# Side-chain swaps in a minibinder against a PIN domain-containing protein

The target is a PIN domain-containing protein: MAVLVSDTSVLIDLERGDLLEDLFRLPFEFAVPDLLFVRELAGDLGDRLTALGLRVEELSPAELTRATTVRRQRAHLSTPDTFAFAIAEARQWTLLTGDGGLRELATSVGLEMHGVLWIFDQLADGNLCELDRMHAGLTTISAHPRCRLPAAEVRRRLNRFST

The starting binder: MTAKRRRNRRNSFRLFRVFEAVDAGTVTDAQAAFFKRQMREVLADAEYHQVYAEVRDELRAKHGPAYLPSP

Backbone model:
Amino acid sequence: MAVLVSDTSVLIDLERGDLLEDLFRLPFEFAVPDLLFVRELAGDLGDRLTALGLRVEELSPAELTRATTVRRQRAHLSTPDTFAFAIAEARQWTLLTGDGGLRELATSVGLEMHGVLWIFDQLADGNLCELDRMHAGLTTISAHPRCRLPAAEVRRRLNRFST
Amino acid sequence: MTAKRRRNRRNSFRLFRVFEAVDAGTVTDAQAAFFKRQMREVLADAEYHQVYAEVRDELRAKHGPAYLPSP
């Protein structure tokens, strides 16, 4: 079973869209680095995520060192992005991210990565979530001021979920 | 109040110094080893997790959102 390492933004987007439980119906394991979890998710959301099956992966000293090197070389990347990247790279897992700079980095080293719209595609293709719930969730996610999703790609999915 | 709670509080502050070193790109092998040990304890112990969250909130309040942004 493939392991998907998520950054904070993907998980927050899916919470906003009321789709966290649906995420864990997909035939994948989901993980975050321990530093990311403790630093950014600890609390009610983190407890809910671990109850749903989120894996919290211990960051090795080598992975932490790799993350700090990436952070130094690419100061525009957030610290959570560099942690998720370091684990995904070291373990050859798939990266879930919404950040364009992290996507460019992943591509440059051949790391498989996907965004939240791919999650919607998986749910739809697997018939794992009602279309009206996916439409409502994506509408909410895309309306949020911090959303960086491409409008044309969002519109394509919303059209798909309207039938 | 308790010795365990005081220790967890002290180690939580030390963890935030490690996070600062990560953000600055200056983390050492010793800091990485300390981080690994403490993350296991925080994840395994709800009281430590609570103390950690209290320290996080104090530091965010003291230094503002640029230091510890909300998700």
């Amino acid at each position: 079973m493939a392991v998907l390492v998520s950054d904070t933004s993907v998980l927050i987007d899916l919470e906003r869209g009321d789709l966290l439980e649906d995420l864990f119906r997909l035939p994948f394991e989901f993980a975050v680095p321990d530093l990311l979890f403790v630093r950014e998710l600890a609390g009610d959301l983190g407890d809910r995520l671990t109850a749903l099956g989120l894996r919290v992966e211990e960051l090795s000293p080598a992975e932490l060192t790799r993350a700090t090197t990436v952070r130094r070389q690419r100061a525009h990347l957030s610290t959570p992005d560099t942690f998720a990247f370091a684990i995904a790279e070291a373990r050859q897992w798939t990266l879930l991210t919404g950040d364009g700079g992290l996507r460019e980095l992943a591509t440059s080293v051949g790391l498989e990565m996907h965004g939240v719209l791919w999650i919607f595609d998986q749910l739809a293709d697997g018939n794992l979530c009602e279309l009206d719930r996916m439409h409502a969730g994506l509408t909410t996610i895309s309306a949020h001021p911090r959303c960086r999703l491409p409008a044309a790609e969002v519109r394509r999915r919303l059209n798909r979920f309207s039938t | 109040m308790t010795a365990k709670r005081r220790r967890n509080r002290r180690n939580s502050f030390r963890l935030f110094r490690v996070f600062e070193a990560v953000d600055a790109g200056t983390v050492t092998d010793a800091q990485a080893a300390f981080f690994k040990r403490q993350m296991r304890e925080v994840l395994a112990d709800a009281e430590y997790h609570q103390v950690y969250a209290e320290v996080r909130d104090e530091l965010r309040a003291k230094h503002g959102p640029a230091y510890l942004p909300s998700p």

Every structure and every effect on binding described here is computed rather than measured.

## Mutant 1: H49->R and P71->Y

Binder H49, in helix 3, rests against target A42, and binder P71, at the tip of the terminal loop, against target I12. Does swapping them for arginine and tyrosine loosen the hold?

Prediction: No, the hold becomes firmer.

R49 forms a salt bridge with target D47, while the larger Y71 covers target T8 and I12. Either swap could be responsible. Both enter the parent sequence, the best design so far.

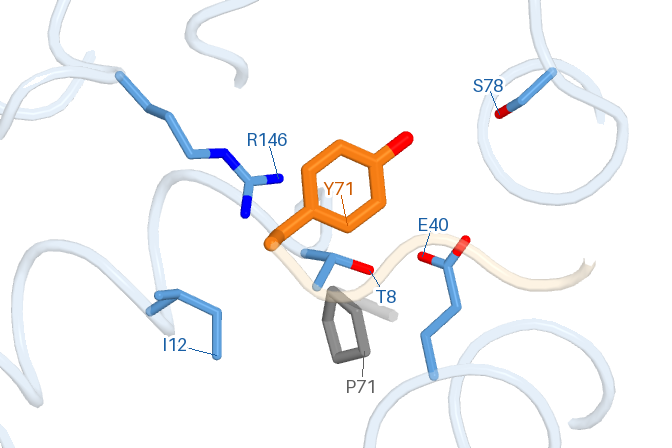
P71->Y near target T8, I12, E40, S78 and R146, with the old side chain gray, the new one orange and target residues blue. The close-ups each come from a single predicted structure, whose polar contacts are dashed; only those that persist from model to model count as bonds in the text.

## Mutant 2: M39->R

Binder M39, in helix 2, lies against target D34 and V38. What would you expect arginine to do to binding?

Prediction: Probably strengthen it greatly.

Arginine keeps those contacts and adds a salt bridge to target D34, so it likely supplies both a long packing surface and a complementary charge. The swap is kept.

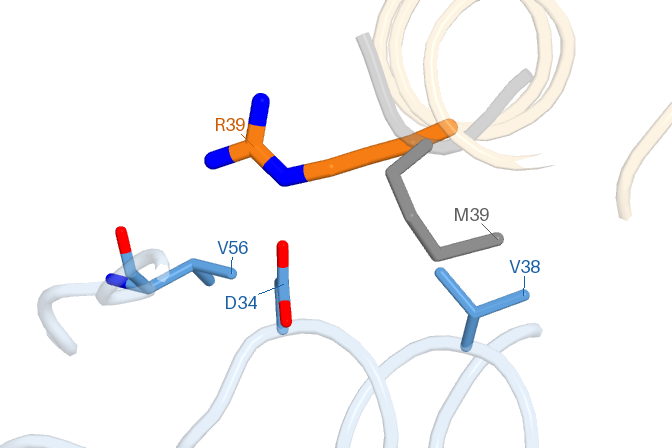
M39->R beside target D34, V38 and V56.

## Mutant 3: D23->S and V42->I

Binder D23, in helix 1, makes a salt bridge with target R39, a hydrogen bond to T79 and a backbone hydrogen bond with R71. Binder V42, in helix 2, grazes target A42. Which binds more strongly, the serine and isoleucine mutant or the parent sequence?

Prediction: The parent sequence, by far.

S23 retains only the backbone bond, and I42 merely brushes target V38 and A42. Losing the carboxylate is the likely cause, though neither swap is isolated.

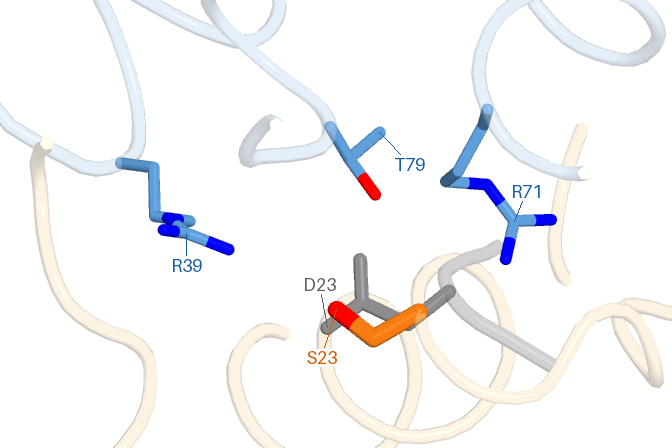
D23->S beside target R39, R71 and T79.

## Mutant 4: Y71->F

Binder Y71 now lies across target T8, S9, I12 and E40, hydrogen bonding to E40. Does phenylalanine sacrifice binding strength?

Prediction: Yes, strength is lost.

The ring still meets target T8 and I12 but leaves S9 and E40, suggesting that the hydroxyl helps secure it. Tyrosine stays.

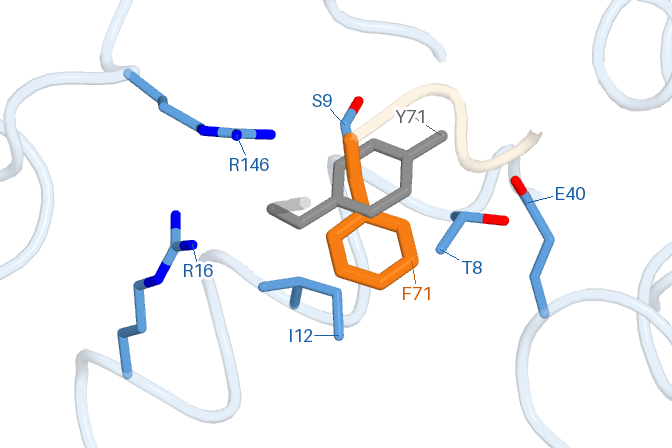
Y71->F among target T8, S9, I12, R16, E40 and R146.

## Mutant 5: Y52->E

Binder Y52, in helix 3, touches target V38 and A42 and hydrogen bonds to the backbone of target V38 and R39. Should a glutamate mutant bind worse than the parent sequence?

Prediction: Yes, far worse.

No reliable pose emerges, so the new contacts are unknown. A negative charge plausibly suits neither the nonpolar side chains nor the backbone carbonyls here. The swap is dropped.

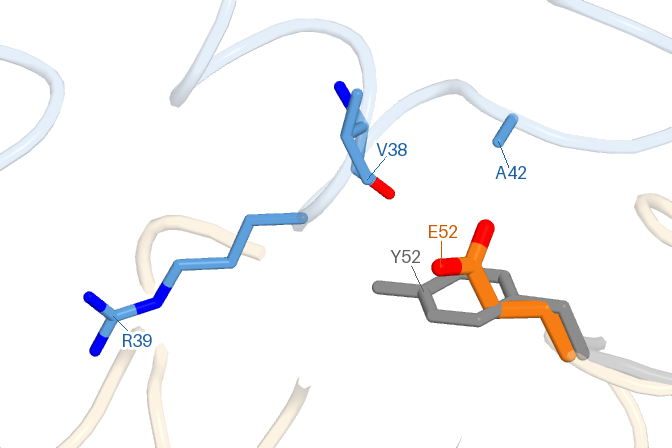
Y52->E laid onto the parent's pose, near target V38, R39 and A42.

## Mutant 6: D23->E and F35->V

Binder D23 engages target R39, R71 and T79, while binder F35, in helix 2, covers target D34, L35 and V38. In what direction, if any, do glutamate and valine move binding?

Prediction: Downward.

E23 pairs with target R39 and R71 and still bonds to T79, but V35 hardly reaches target L35. Either glutamate's length or the lost packing could be to blame. Neither swap is kept.

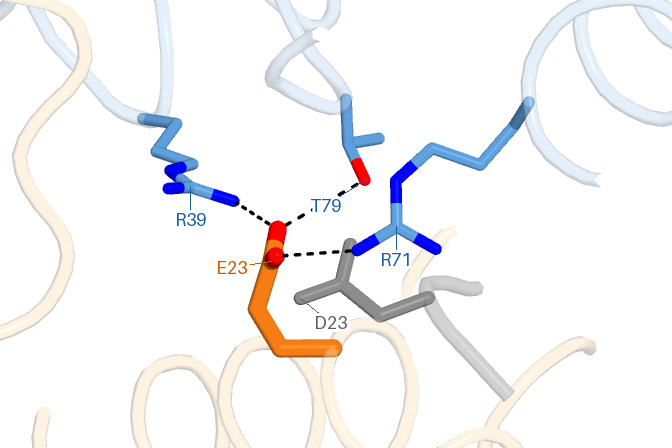
D23->E beside target R39, R71 and T79.

## Mutant 7: D23->E

Take the same swap alone, at binder D23 facing target R39, R71 and T79. Does it reduce the hold?

Prediction: Yes, the hold is reduced.

Glutamate keeps the links to target R39 and T79 but loses the backbone bond with R71. With charge unchanged, length probably matters. Aspartate stays.

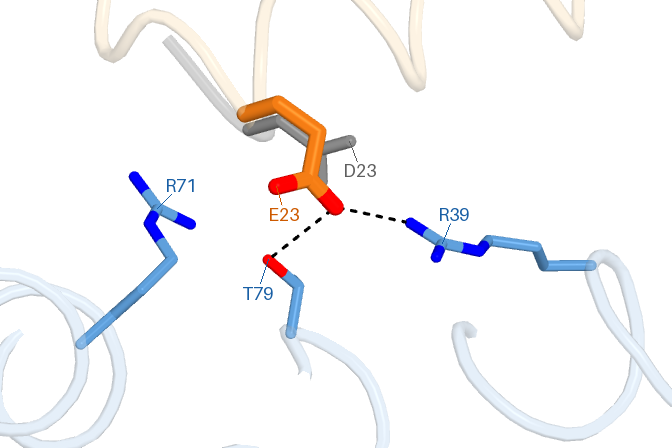
D23->E alone, with target R39, R71 and T79.

## Mutant 8: P69->T

Binder P69, in the terminal loop, makes no lasting target contact. What, if anything, should threonine do to binding?

Prediction: Probably strengthen it.

T69 only grazes target E40, but neighboring binder S70 gains hydrogen bonds with target T8 and E40 and settles against P80. Removing proline may let the loop fit more closely. The swap joins the parent sequence.

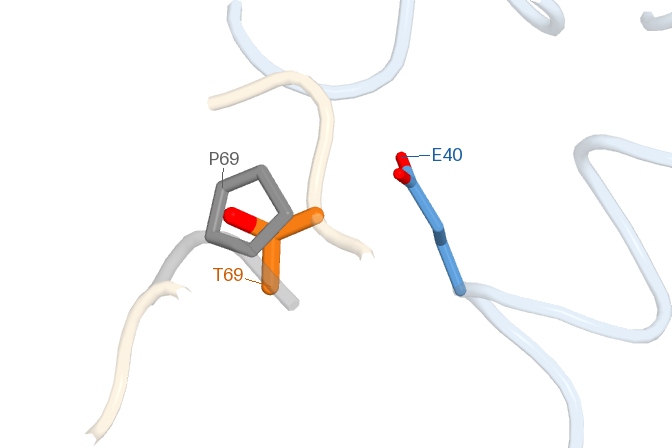
P69->T near target E40.

## Mutant 9: R56->M

Binder R56, in helix 3, hydrogen bonds to the backbone of target A42. Rank the methionine mutant against the parent sequence: which binds more strongly?

Prediction: The parent sequence, by a wide margin.

The mutant cannot be placed with confidence. Methionine's side chain cannot donate a hydrogen bond, which may explain the loss. Arginine remains.

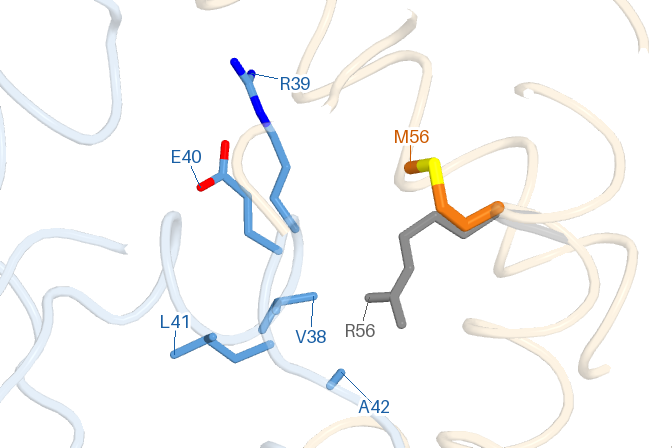
R56->M laid onto the parent's pose, along target V38 through A42.

## Mutant 10: D23->K

Binder D23 sits by target R39, R71 and T79. Does lysine here sacrifice strength?

Prediction: Yes, a great deal.

The salt bridge and hydrogen bonds vanish, leaving faint contact with target R71 and T79. The target's arginines probably repel the positive charge. The swap is discarded.

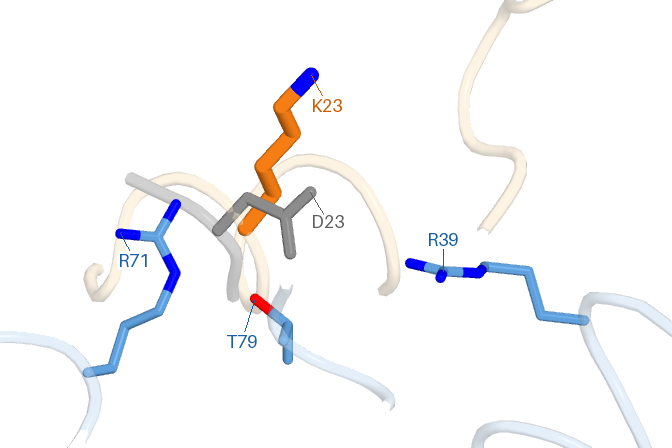
D23->K beside target R39, R71 and T79.

## Mutant 11: L68->D

Binder L68, in the terminal loop, leans on target R39 and shares a backbone hydrogen bond with it. Should aspartate make binding worse than in the parent sequence?

Prediction: Yes, worse.

D68 pairs with target R146 instead, and binder S70 lets go of target T8, E40 and P80. The new salt bridge seems to displace the loop, so leucine stays.

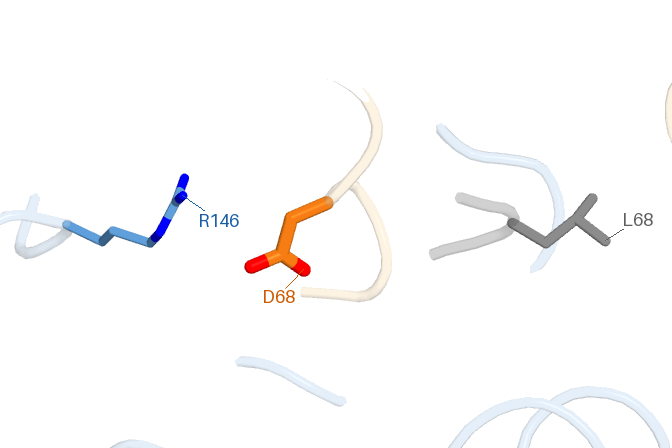
L68->D near target R146, with the old binder laid onto the new pose.

## Mutant 12: A32->W

Binder A32, in helix 2, has no consistent contact with the target. Which way, if any, does tryptophan move binding?

Prediction: Upward.

W32 reaches target L35, L64 and F83, apparently covering a hydrophobic patch beyond alanine's reach. The swap is carried forward.

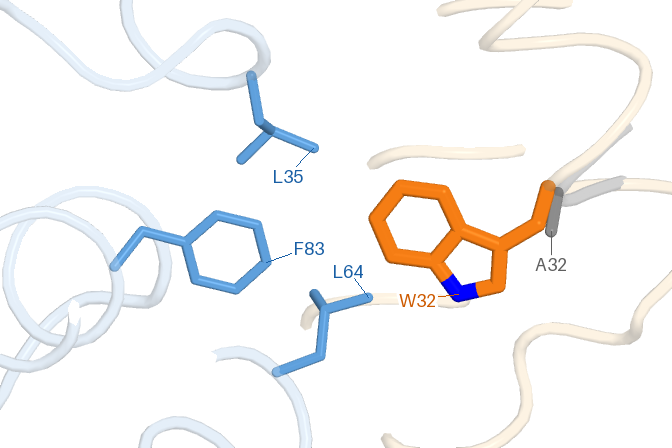
A32->W with target L35, L64 and F83.

## Mutant 13: Y52->V

Binder Y52 rests on target V38, R39 and A42, hydrogen bonding to the backbone there. Does valine weaken the hold?

Prediction: No, it becomes firmer.

V52 touches only target A42, but binder F19 and V42 now meet target V38, and binder R49 meets target F37. A small nonpolar residue may let its neighbors close in without the cost of glutamate's charge. Valine is kept.

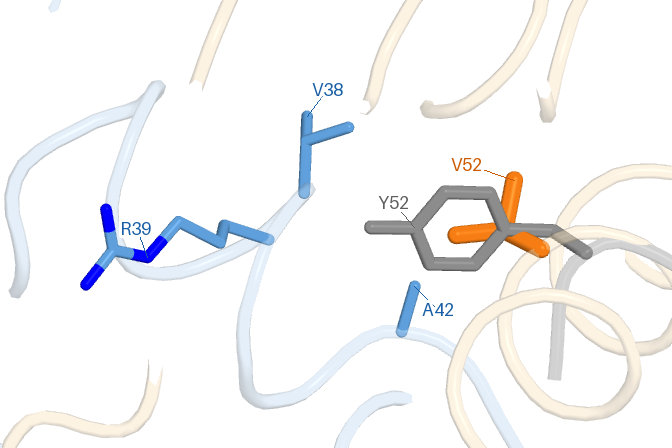
Y52->V beside target V38, R39 and A42.

## Mutant 14: A3->R

Binder A3, early in helix 1, lies away from the target. What would you expect arginine to do to binding?

Prediction: Probably next to nothing.

R3 finds no steady partner either, presumably being too distant. The parent sequence stands.

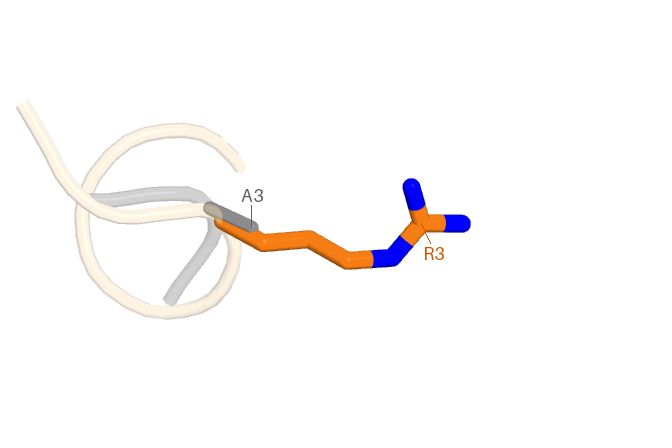
A3->R, with no target residue close enough to draw.

## Mutant 15: D23->S and R39->N

Binder D23 pairs with target R39, while the binder's own R39 pairs with target D34 and E58. Which binds more strongly, the parent sequence or a mutant with serine and asparagine here?

Prediction: The parent sequence, by far.

The mutant has no dependable pose. Removing the charges behind those salt bridges is a likely cause, but the blame cannot be divided between the swaps.

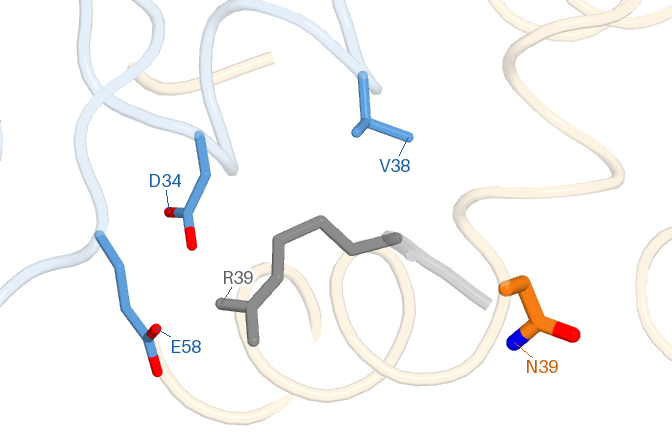
Binder R39->N laid onto the parent's pose, near target D34, V38 and E58.

## Mutant 16: A53->N

Binder A53, in helix 3, skims target A42 and G43. Should the asparagine mutant bind worse than the parent sequence?

Prediction: No, about the same.

N53 sits against target G43, and binder R56 gains a hydrogen bond to the backbone of target V38, while binder S70 loses its bond to target T8. These changes may cancel. Alanine stays.

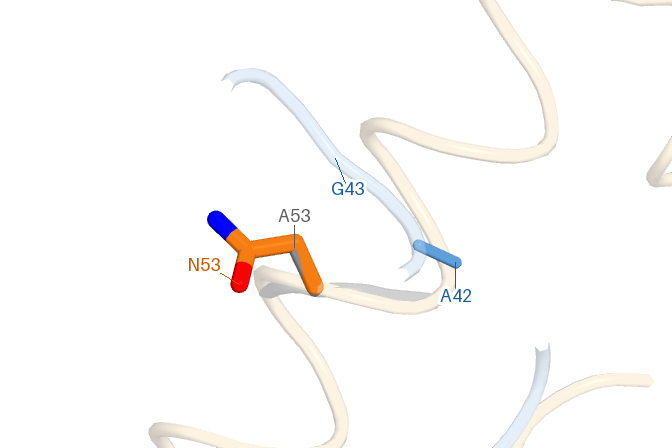
A53->N beside target A42 and G43.

## Mutant 17: F35->V

Binder F35 covers target D34, L35 and V38. Does valine, swapped in alone, sacrifice strength?

Prediction: No, strength is roughly preserved.

V35 scarcely reaches target L35, but gains elsewhere, including a salt bridge from binder R40 to target E58, may compensate. The ring looks dispensable in this background, though the swap is not adopted.

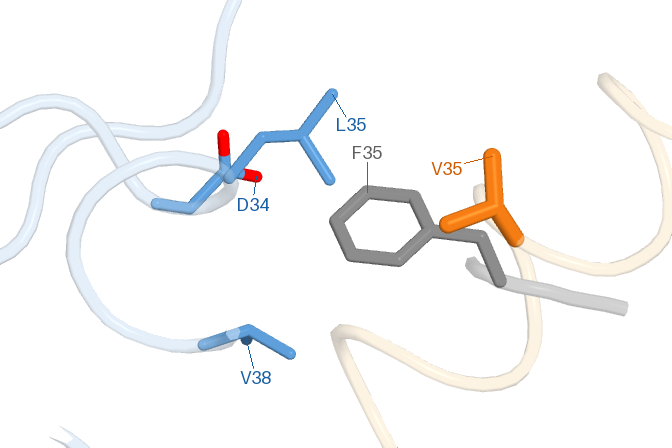
F35->V beside target D34, L35 and V38.

## What this target wants from a binder

The best design is mutant 13, carrying A32->W, M39->R, H49->R, Y52->V, P69->T and P71->Y. It is predicted to bind far better than the start.

Its sequence: MTAKRRRNRRNSFRLFRVFEAVDAGTVTDAQWAFFKRQRREVLADAEYRQVVAEVRDELRAKHGPAYLTSY

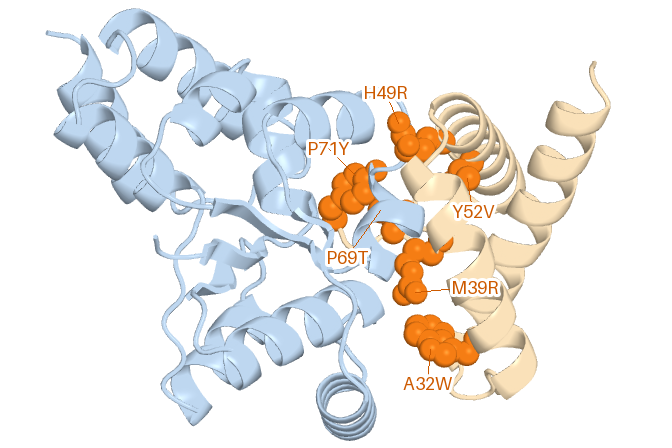
The final complex, with the target pale blue, the binder pale orange and side chains that differ from the start as orange spheres.

The predictions favor well-placed charges on the binder: a short aspartate at 23 facing target R39, arginine at 39 facing target D34 and E58, and arginine at 56 bonding to the target's backbone. Arginine at 49 complements target D47, though its contribution is never isolated.

They also favor nonpolar side chains sized to the site: a large one at binder position 32, against target L35, L64 and F83, and a small one at 52, against target A42. In the binder's loop they prefer leucine at 68, threonine over proline at 69, and tyrosine with its hydroxyl at 71.

They argue against lengthening binder D23 or reversing its charge, and probably against neutralizing it. They likewise disfavor acidic residues at binder positions 52 and 68, and losing the hydrogen bond donor at 56.